The target is a LuxR family regulatory protein from Actinoplanes.

Target sequence: MNDAFRTAPRRSRPSSELTDREVQVLTLVSHGKTNKQIGAVLYLSPATIHSHLKKVFRKLDANDRAHAVAQAFRAGMLQ

Starting minibinder: MTPREMFEGLKDEPGGGEIAREALEFEREHLPDLYEELKDRLSPEERRRFEERLRDMDRALESGDIEEMIEAMAEWADLQEEIFKKLEEEDRAR

Backbone model:
Amino acid sequence: MNDAFRTAPRRSRPSSELTDREVQVLTLVSHGKTNKQIGAVLYLSPATIHSHLKKVFRKLDANDRAHAVAQAFRAGMLQ
Amino acid sequence: MTPREMFEGLKDEPGGGEIAREALEFEREHLPDLYEELKDRLSPEERRRFEERLRDMDRALESGDIEEMIEAMAEWADLQEEIFKKLEEEDRAR
Repeated sequence: MNDAFRTAPRRSRPSSELTDREVQVLTLVSHGKTNKQIGAVLYLSPATIHSHLKKVFRKLDANDRAHAVAQAFRAGMLQ
Repeated sequence: MTPREMFEGLKDEPGGGEIAREALEFEREHLPDLYEELKDRLSPEERRRFEERLRDMDRALESGDIEEMIEAMAEWADLQEEIFKKLEEEDRAR
């Protein structure tokens, strides 16, 4: 079913849905990487990684990194 | 390794210029969102420095020169590290 959603007004994605980049960052978090290590992989500053994670925590209603990873697994956003 | 050292390594990478451009475009696209999130915690001087970094990024992307792009990324990383340390200390005080 190719583009049924494109021929109608596209609904906004839910505010809690993670972008591809946010999933990429969170995946590296789940592998035990620090913000510096994630930044080195993605060529982004640790501060940029930090800001991404704050948005991710808010979207997942998570209190910290471990909670965010657990929530993402429960939601099927991570394998 | 410092962010500047990390970015300088792109000169030695196959396709380093494309990687530098992609990374800088990402930072440029998300800088306004970061600014809006943080601006109430920034001094007027810090806000002006954010605006300067935005202009630096635009100039580097327009030129397409890998050296200019690396410098823009490094200067942005330096400002972010400074701000991040400040905000992290504030958050730890809670």

All structures and binding outcomes here are computational predictions, and none has been measured.

Q: Is the combination of binder mutations F7W, F26T and E51R bad news for binding?

A: Yes, predicted binding weakens, and the starting design remains the incumbent. Binder F7 rests against target Y43, binder F26 covers target R21, L44, T48 and H52, and binder E51 has no steady partner. The new design has no reliable pose, so the damage cannot be traced to any one mutation.

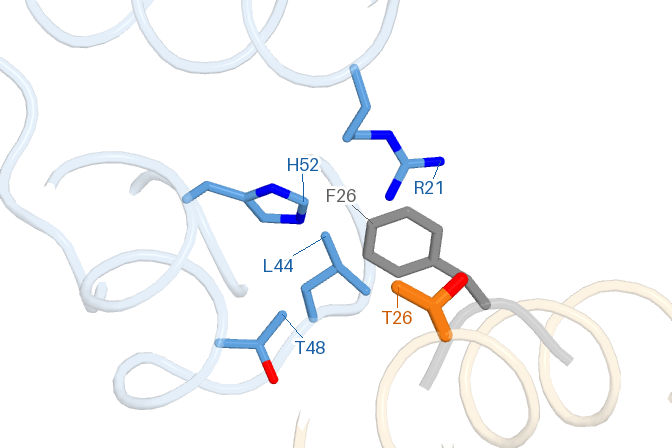
F26T beside target R21, L44, T48 and H52, with the old side chain gray, the new one orange and target residues blue. Only one of the repeated predictions is pictured each time, with dashes for its possible hydrogen bonds; the text follows the consensus of the predictions, so the two can differ.

Q: Do E13Q, A23L and F26V strengthen the binder's hold?

A: No, binding is predicted to get weaker. In the incumbent, A23 sits against target Y43, which loop residue E13 just grazes. Leucine may crowd that tyrosine, while valine offers less surface than F26, but without a dependable pose these are guesses.

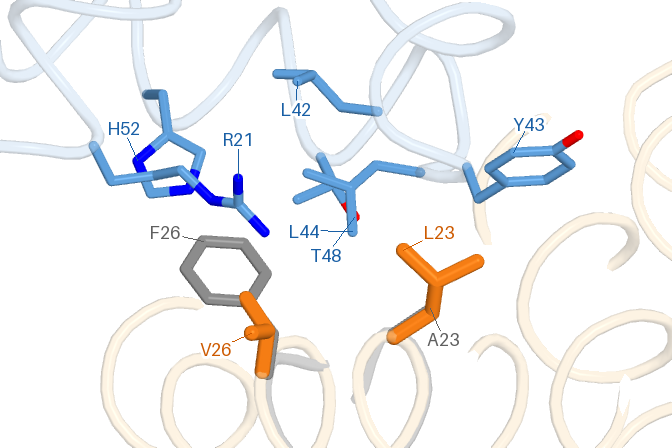
F26V and A23L, overlaid on the earlier pose, near target R21, Y43, L44 and H52.

Q: How is binding affected by M6F and F84S?

A: Negatively, the prediction says. Binder M6, in helix 1, lies across target G39, A40 and Y43, while binder F84, in helix 4, meets target A47. A rigid ring may fit less easily than flexible methionine, and serine gives up nonpolar surface, though no clear pose emerges to confirm either idea.

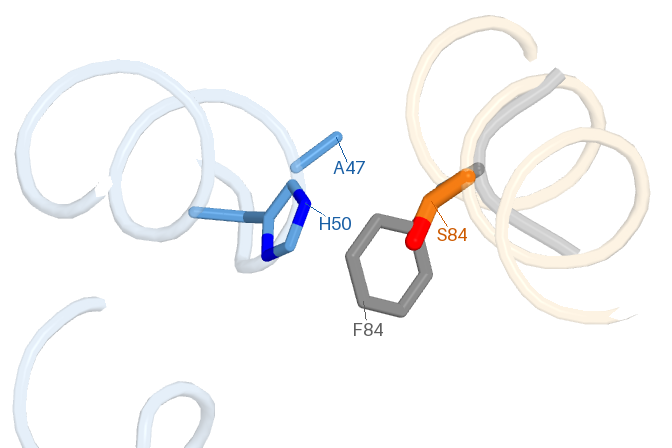
F84S, overlaid on the earlier pose, near target A47 and H50.

Q: Are F7L, E13Q and E27K bad news for binding?

A: Yes, predicted binding is far weaker, and the pose is uncertain. Binder F7 and E13 border target Y43. Binder E27, in helix 2, leans on target L44 and hydrogen-bonds to target T48 and the S45 backbone. Lysine's side chain cannot accept hydrogen bonds as glutamate's does, making E27K a plausible culprit.

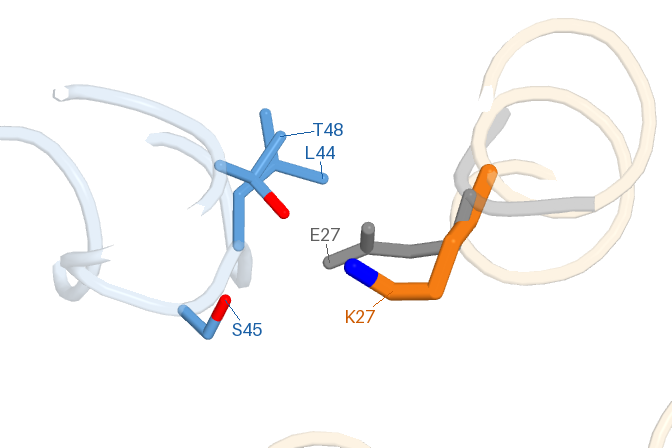
E27K, overlaid on the earlier pose, near target L44, S45 and T48.

Q: Does pairing F7M with E27K tighten the hold?

A: No, modelled binding falls sharply again, with no trustworthy pose. The repeat suggests that binder E27's hydrogen bonds matter. However, both E27K designs also take the binder's F7 ring away from target Y43, so the effects cannot be separated.

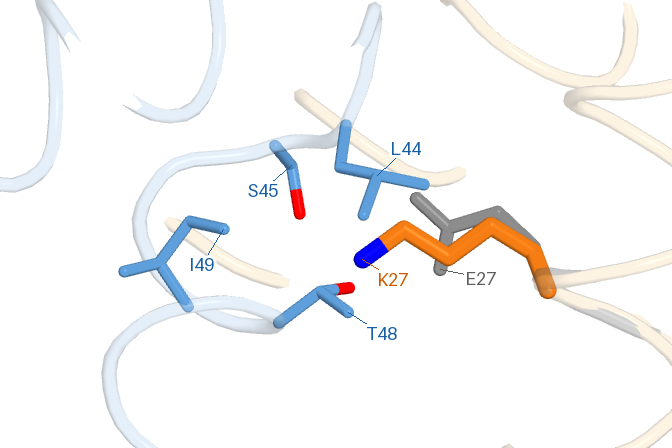
E27K, overlaid on the earlier pose, near target L44, S45, T48 and I49.

Q: What do M6V and F26D do to binding?

A: Very little, by prediction, so the incumbent stays. Binder V6 keeps target A40 and Y43 but loses G39. Binder D26 still touches target L44, and adds a salt bridge to R21 and a hydrogen bond to H52. The pose shifts, with binder H30 hydrogen-bonding to target K55 and binder Q80 to the target's A47 backbone. Polar gains may offset the lost nonpolar contact.

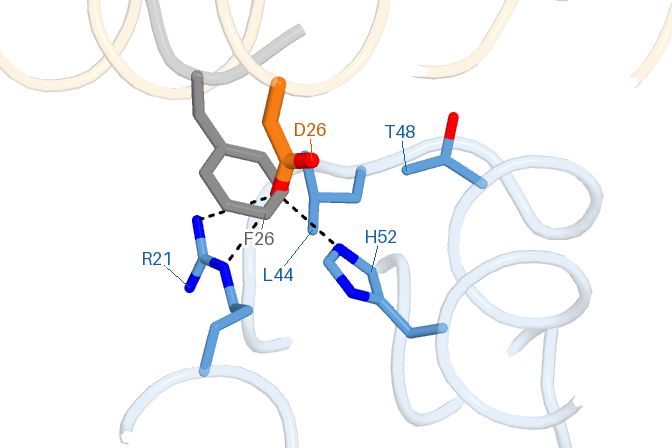
F26D beside target R21, L44, T48 and H52.

Q: May I ask whether L10Y with E37D hurts binding?

A: It does, in the prediction. Binder L10 nestles against target Y43, and binder E37 forms a salt bridge with target K54. Tyrosine adds bulk and aspartate shortens the acid's reach. Either could be costly, but the new pose is too uncertain to tell.

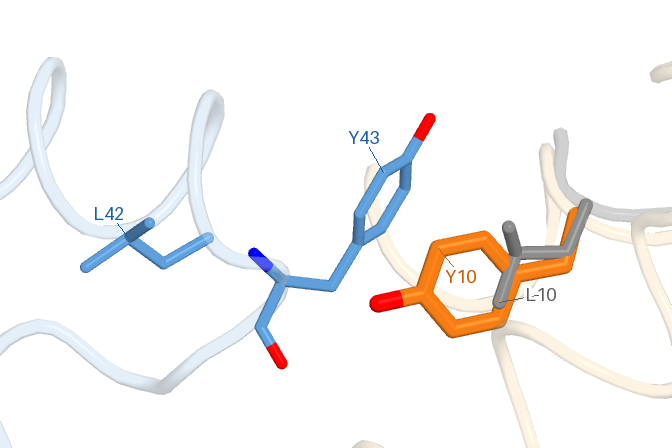
L10Y, overlaid on the earlier pose, near target L42 and Y43.

Q: Do A23S and K39R strengthen binding?

A: Yes, predicted binding improves, and this design becomes the incumbent. Where binder A23 simply touched target Y43, serine's small hydroxyl makes a hydrogen bond to its backbone. Binder M6 and F7 also gain contact with target L44, and binder P3 with target S45. Binder position 39 has no steady partner before or after, so serine is the likelier contributor, though it is not tested alone.

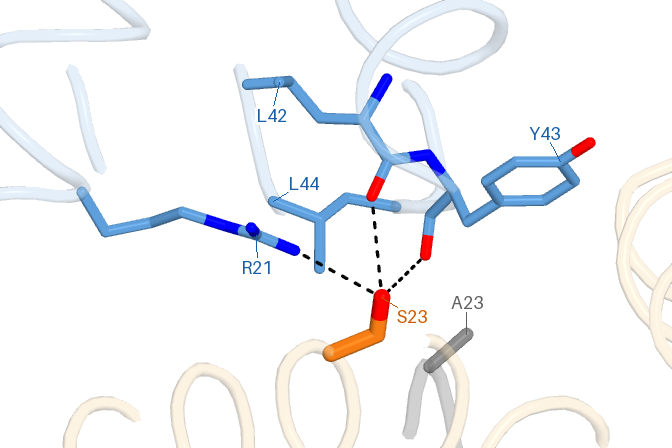
A23S beside target R21, L42, Y43 and L44.

Q: How does binding respond to F7W and F26T?

A: Negatively: it is predicted to weaken. The incumbent's F7 now touches target Y43 and L44, and its F26 still spans target R21, L44, T48 and H52. This design enlarges one ring and removes the other, leaving no reliable pose to explain the decline.

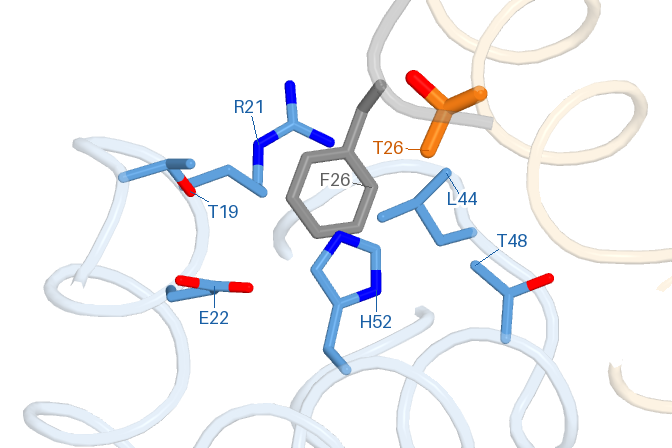
F26T among target residues including R21, L44, T48 and H52.

Q: Do F7A and E27V spell trouble for binding?

A: Yes, the computed loss is large, and the binder finds no convincing placement. Alanine removes the ring that meets target Y43 and L44, and valine cannot reproduce binder E27's hydrogen bond to target T48. The design probably gives up two neighbouring anchors at once.

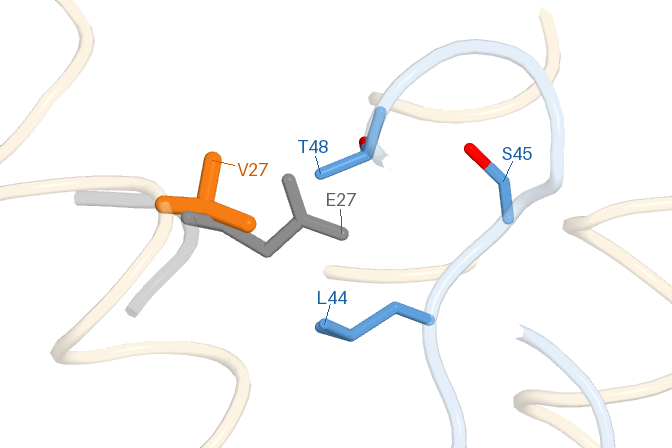
E27V, overlaid on the earlier pose, near target L44, S45 and T48.

Q: Does F26T with P32I give a firmer grip?

A: Yes, modelled binding strengthens, and both mutations carry forward. Binder T26 keeps only target L44 from the phenylalanine's partners, but binder I32 reaches target F5 and R10, where proline had no steady contact. Binder E13 gains a hydrogen bond to target Y43, and binder E27 one to the target's S45 backbone, while binder H30 trades target H52 for T48. These gains may outweigh the lost ring, and replacing proline may also relax helix 2.

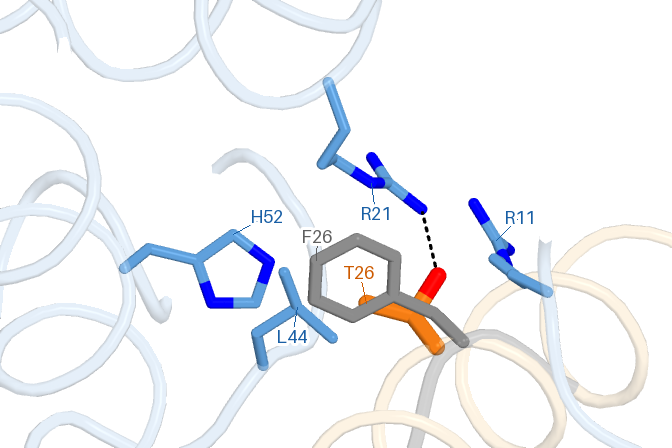
F26T, with the old binder overlaid on the new pose, near target R11, R21, L44 and H52.

Q: How is binding affected by E22W, E25W and R28Y?

A: Very negatively, according to the prediction. These helix 2 positions only skim the target: E22 at target R21, E25 at target R11, and R28 at target A8 and P9. Afterwards, binder W22 merely brushes target R21 and L44, and the other rings find no steady partner. The pose shifts and binder H30 loses its snug contact with target S51, suggesting that this rim is poorly suited to so much aromatic bulk.

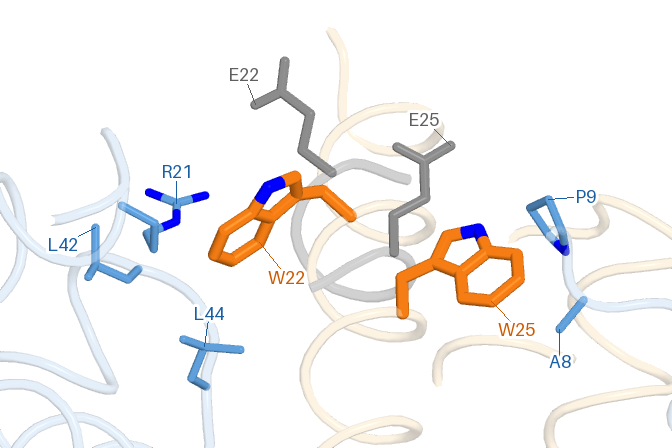
E22W and E25W with target A8, P9, R21, L42 and L44.

Q: Are F7W, H30S and F84M bad news for binding?

A: No, they are good news for predicted binding, giving a new incumbent. Binder W7 keeps target Y43 and L44, extends to S45 and hydrogen-bonds to the Y43 backbone, which a phenylalanine ring cannot do. Binder S30 retains the hydrogen bond to target T48 but releases S51, and binder E27 adds one to target S45. Binder M84 drops the faint contacts with target A47 and S51. F7W also appeared in losing designs, so its value may depend on its neighbours.

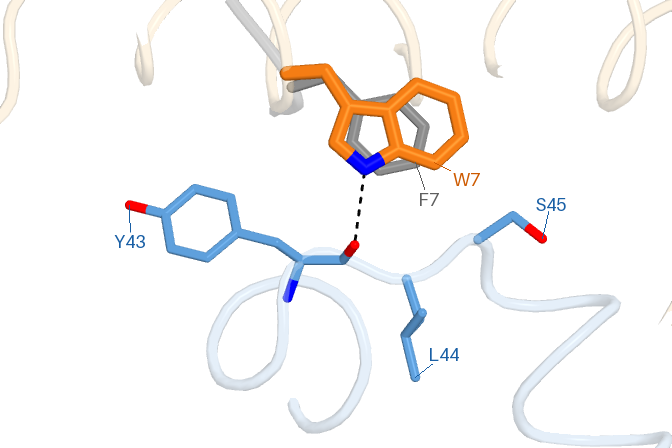
F7W beside target Y43, L44 and S45.

Q: Do G9K, E51R and Q80S strengthen the hold?

A: Yes, binding is expected to strengthen, and all three join the incumbent. Binder position 9 has no steady partner either way, R51 loses glutamate's contact with target F5, and S80 only grazes target A47, where glutamine sat closely. Binder E27 and E37 settle against target S45 and K54 respectively, but binder T26 loses a hydrogen bond to target R21. These contacts do not clearly explain the gain.

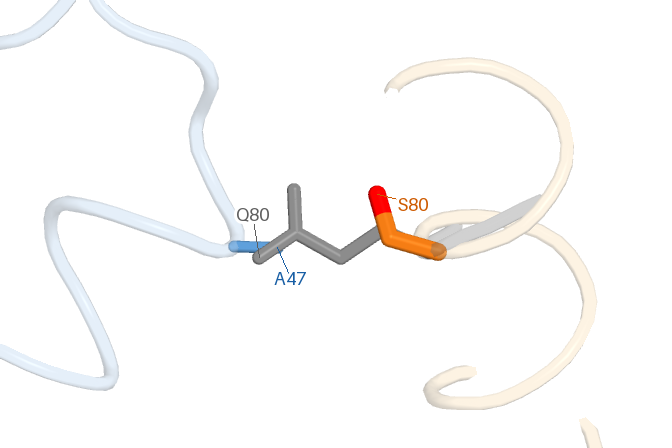
Q80S, with the old binder overlaid on the new pose, near target A47.

Q: What happens to binding with L34Q and M84L?

A: It is predicted to suffer. Binder L34 rests on target A47, whereas glutamine meets target S51 instead. Binder L84 keeps methionine's contact with target H50 and adds A47, but binder E27 and E37 fit less closely against target S45 and K54. A nonpolar side chain at position 34 may better suit the methyl group of target A47.

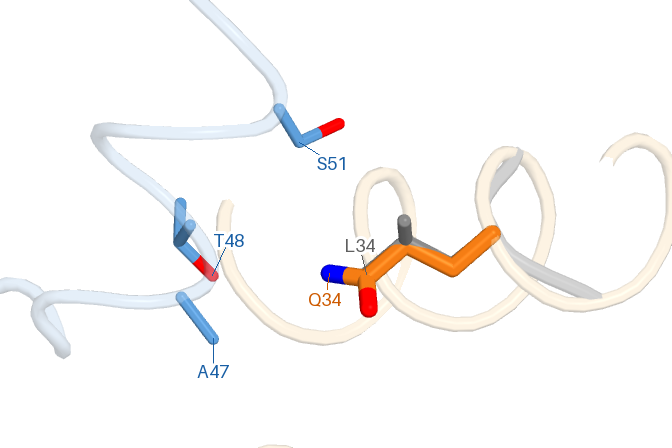
L34Q, with the old binder overlaid on the new pose, near target A47, T48 and S51.

Q: Would L34F, E37F and S80R be bad news for binding?

A: Yes, predicted binding drops steeply. Binder F34 loses target A47, binder F37 forfeits the salt bridge to target K54, and the pose shifts. Binder R80 reaches further than serine, hydrogen-bonding to target S51 and the A47 backbone, but that apparently cannot compensate.

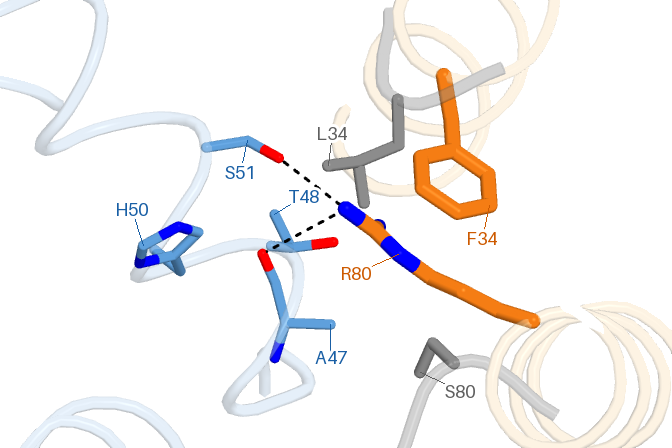
S80R and L34F beside target A47, T48, H50 and S51.

Q: Do S23F and E37D improve the grip?

A: No, modelled binding gets far weaker. Binder F23 touches target Y43 and L44 but cannot make serine's hydrogen bond to the Y43 backbone. The pose shifts, loosening binder M6 from target A40 and L44, and binder W7 from target Y43. Since binder D37 keeps the salt bridge to target K54, crowding at position 23 is the likelier explanation.

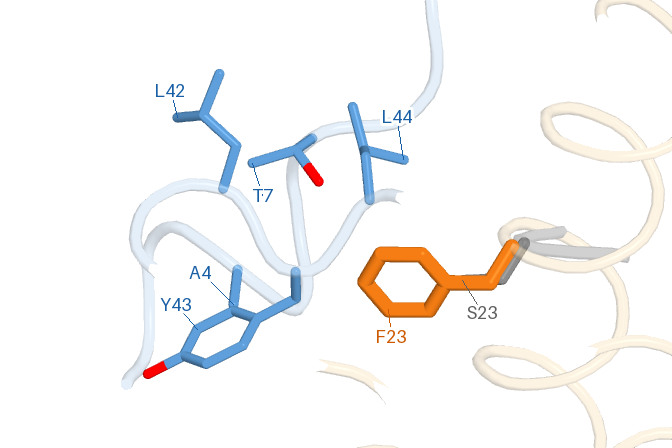
S23F, with the old binder overlaid on the new pose, near target L42, Y43 and L44.

The best design overall carries F7W, G9K, A23S, F26T, H30S, P32I, K39R, E51R, Q80S and F84M. It has a confidently modelled interface and is predicted to bind far better than the start.

Final sequence: MTPREMWEKLKDEPGGGEIARESLETERESLIDLYEELRDRLSPEERRRFRERLRDMDRALESGDIEEMIEAMAEWADLSEEIMKKLEEEDRAR

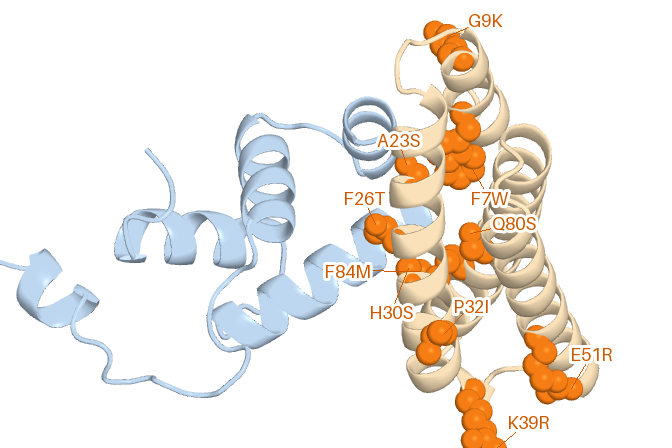
The final complex, with the target pale blue, the binder pale orange and side chains that differ from the start as orange spheres.

The predictions favor a binder built around the target's Y43, L44 and S45 loop. Nonpolar binder residues M6, L10 and I19 surround the tyrosine, while W7 and a small S23 hydrogen-bond to its backbone. Binder E27 hydrogen-bonds to target S45 and T48, with binder S30 also engaging T48. Binder position 26 contacts target L44 and need not be aromatic in suitable surroundings. Further along, the favored design places aliphatic L34 on target A47, M84 on target H50, and acidic D33 and E37 opposite target K55 and K54.

The predictions disfavor designs that replace binder E27 with lysine or valine, put a bulky residue at 23, load 22, 25 and 28 with aromatics, or give up L34 or the acid at 37. Because every design combines mutations, these preferences are inferences, best trusted in the combinations where they appear.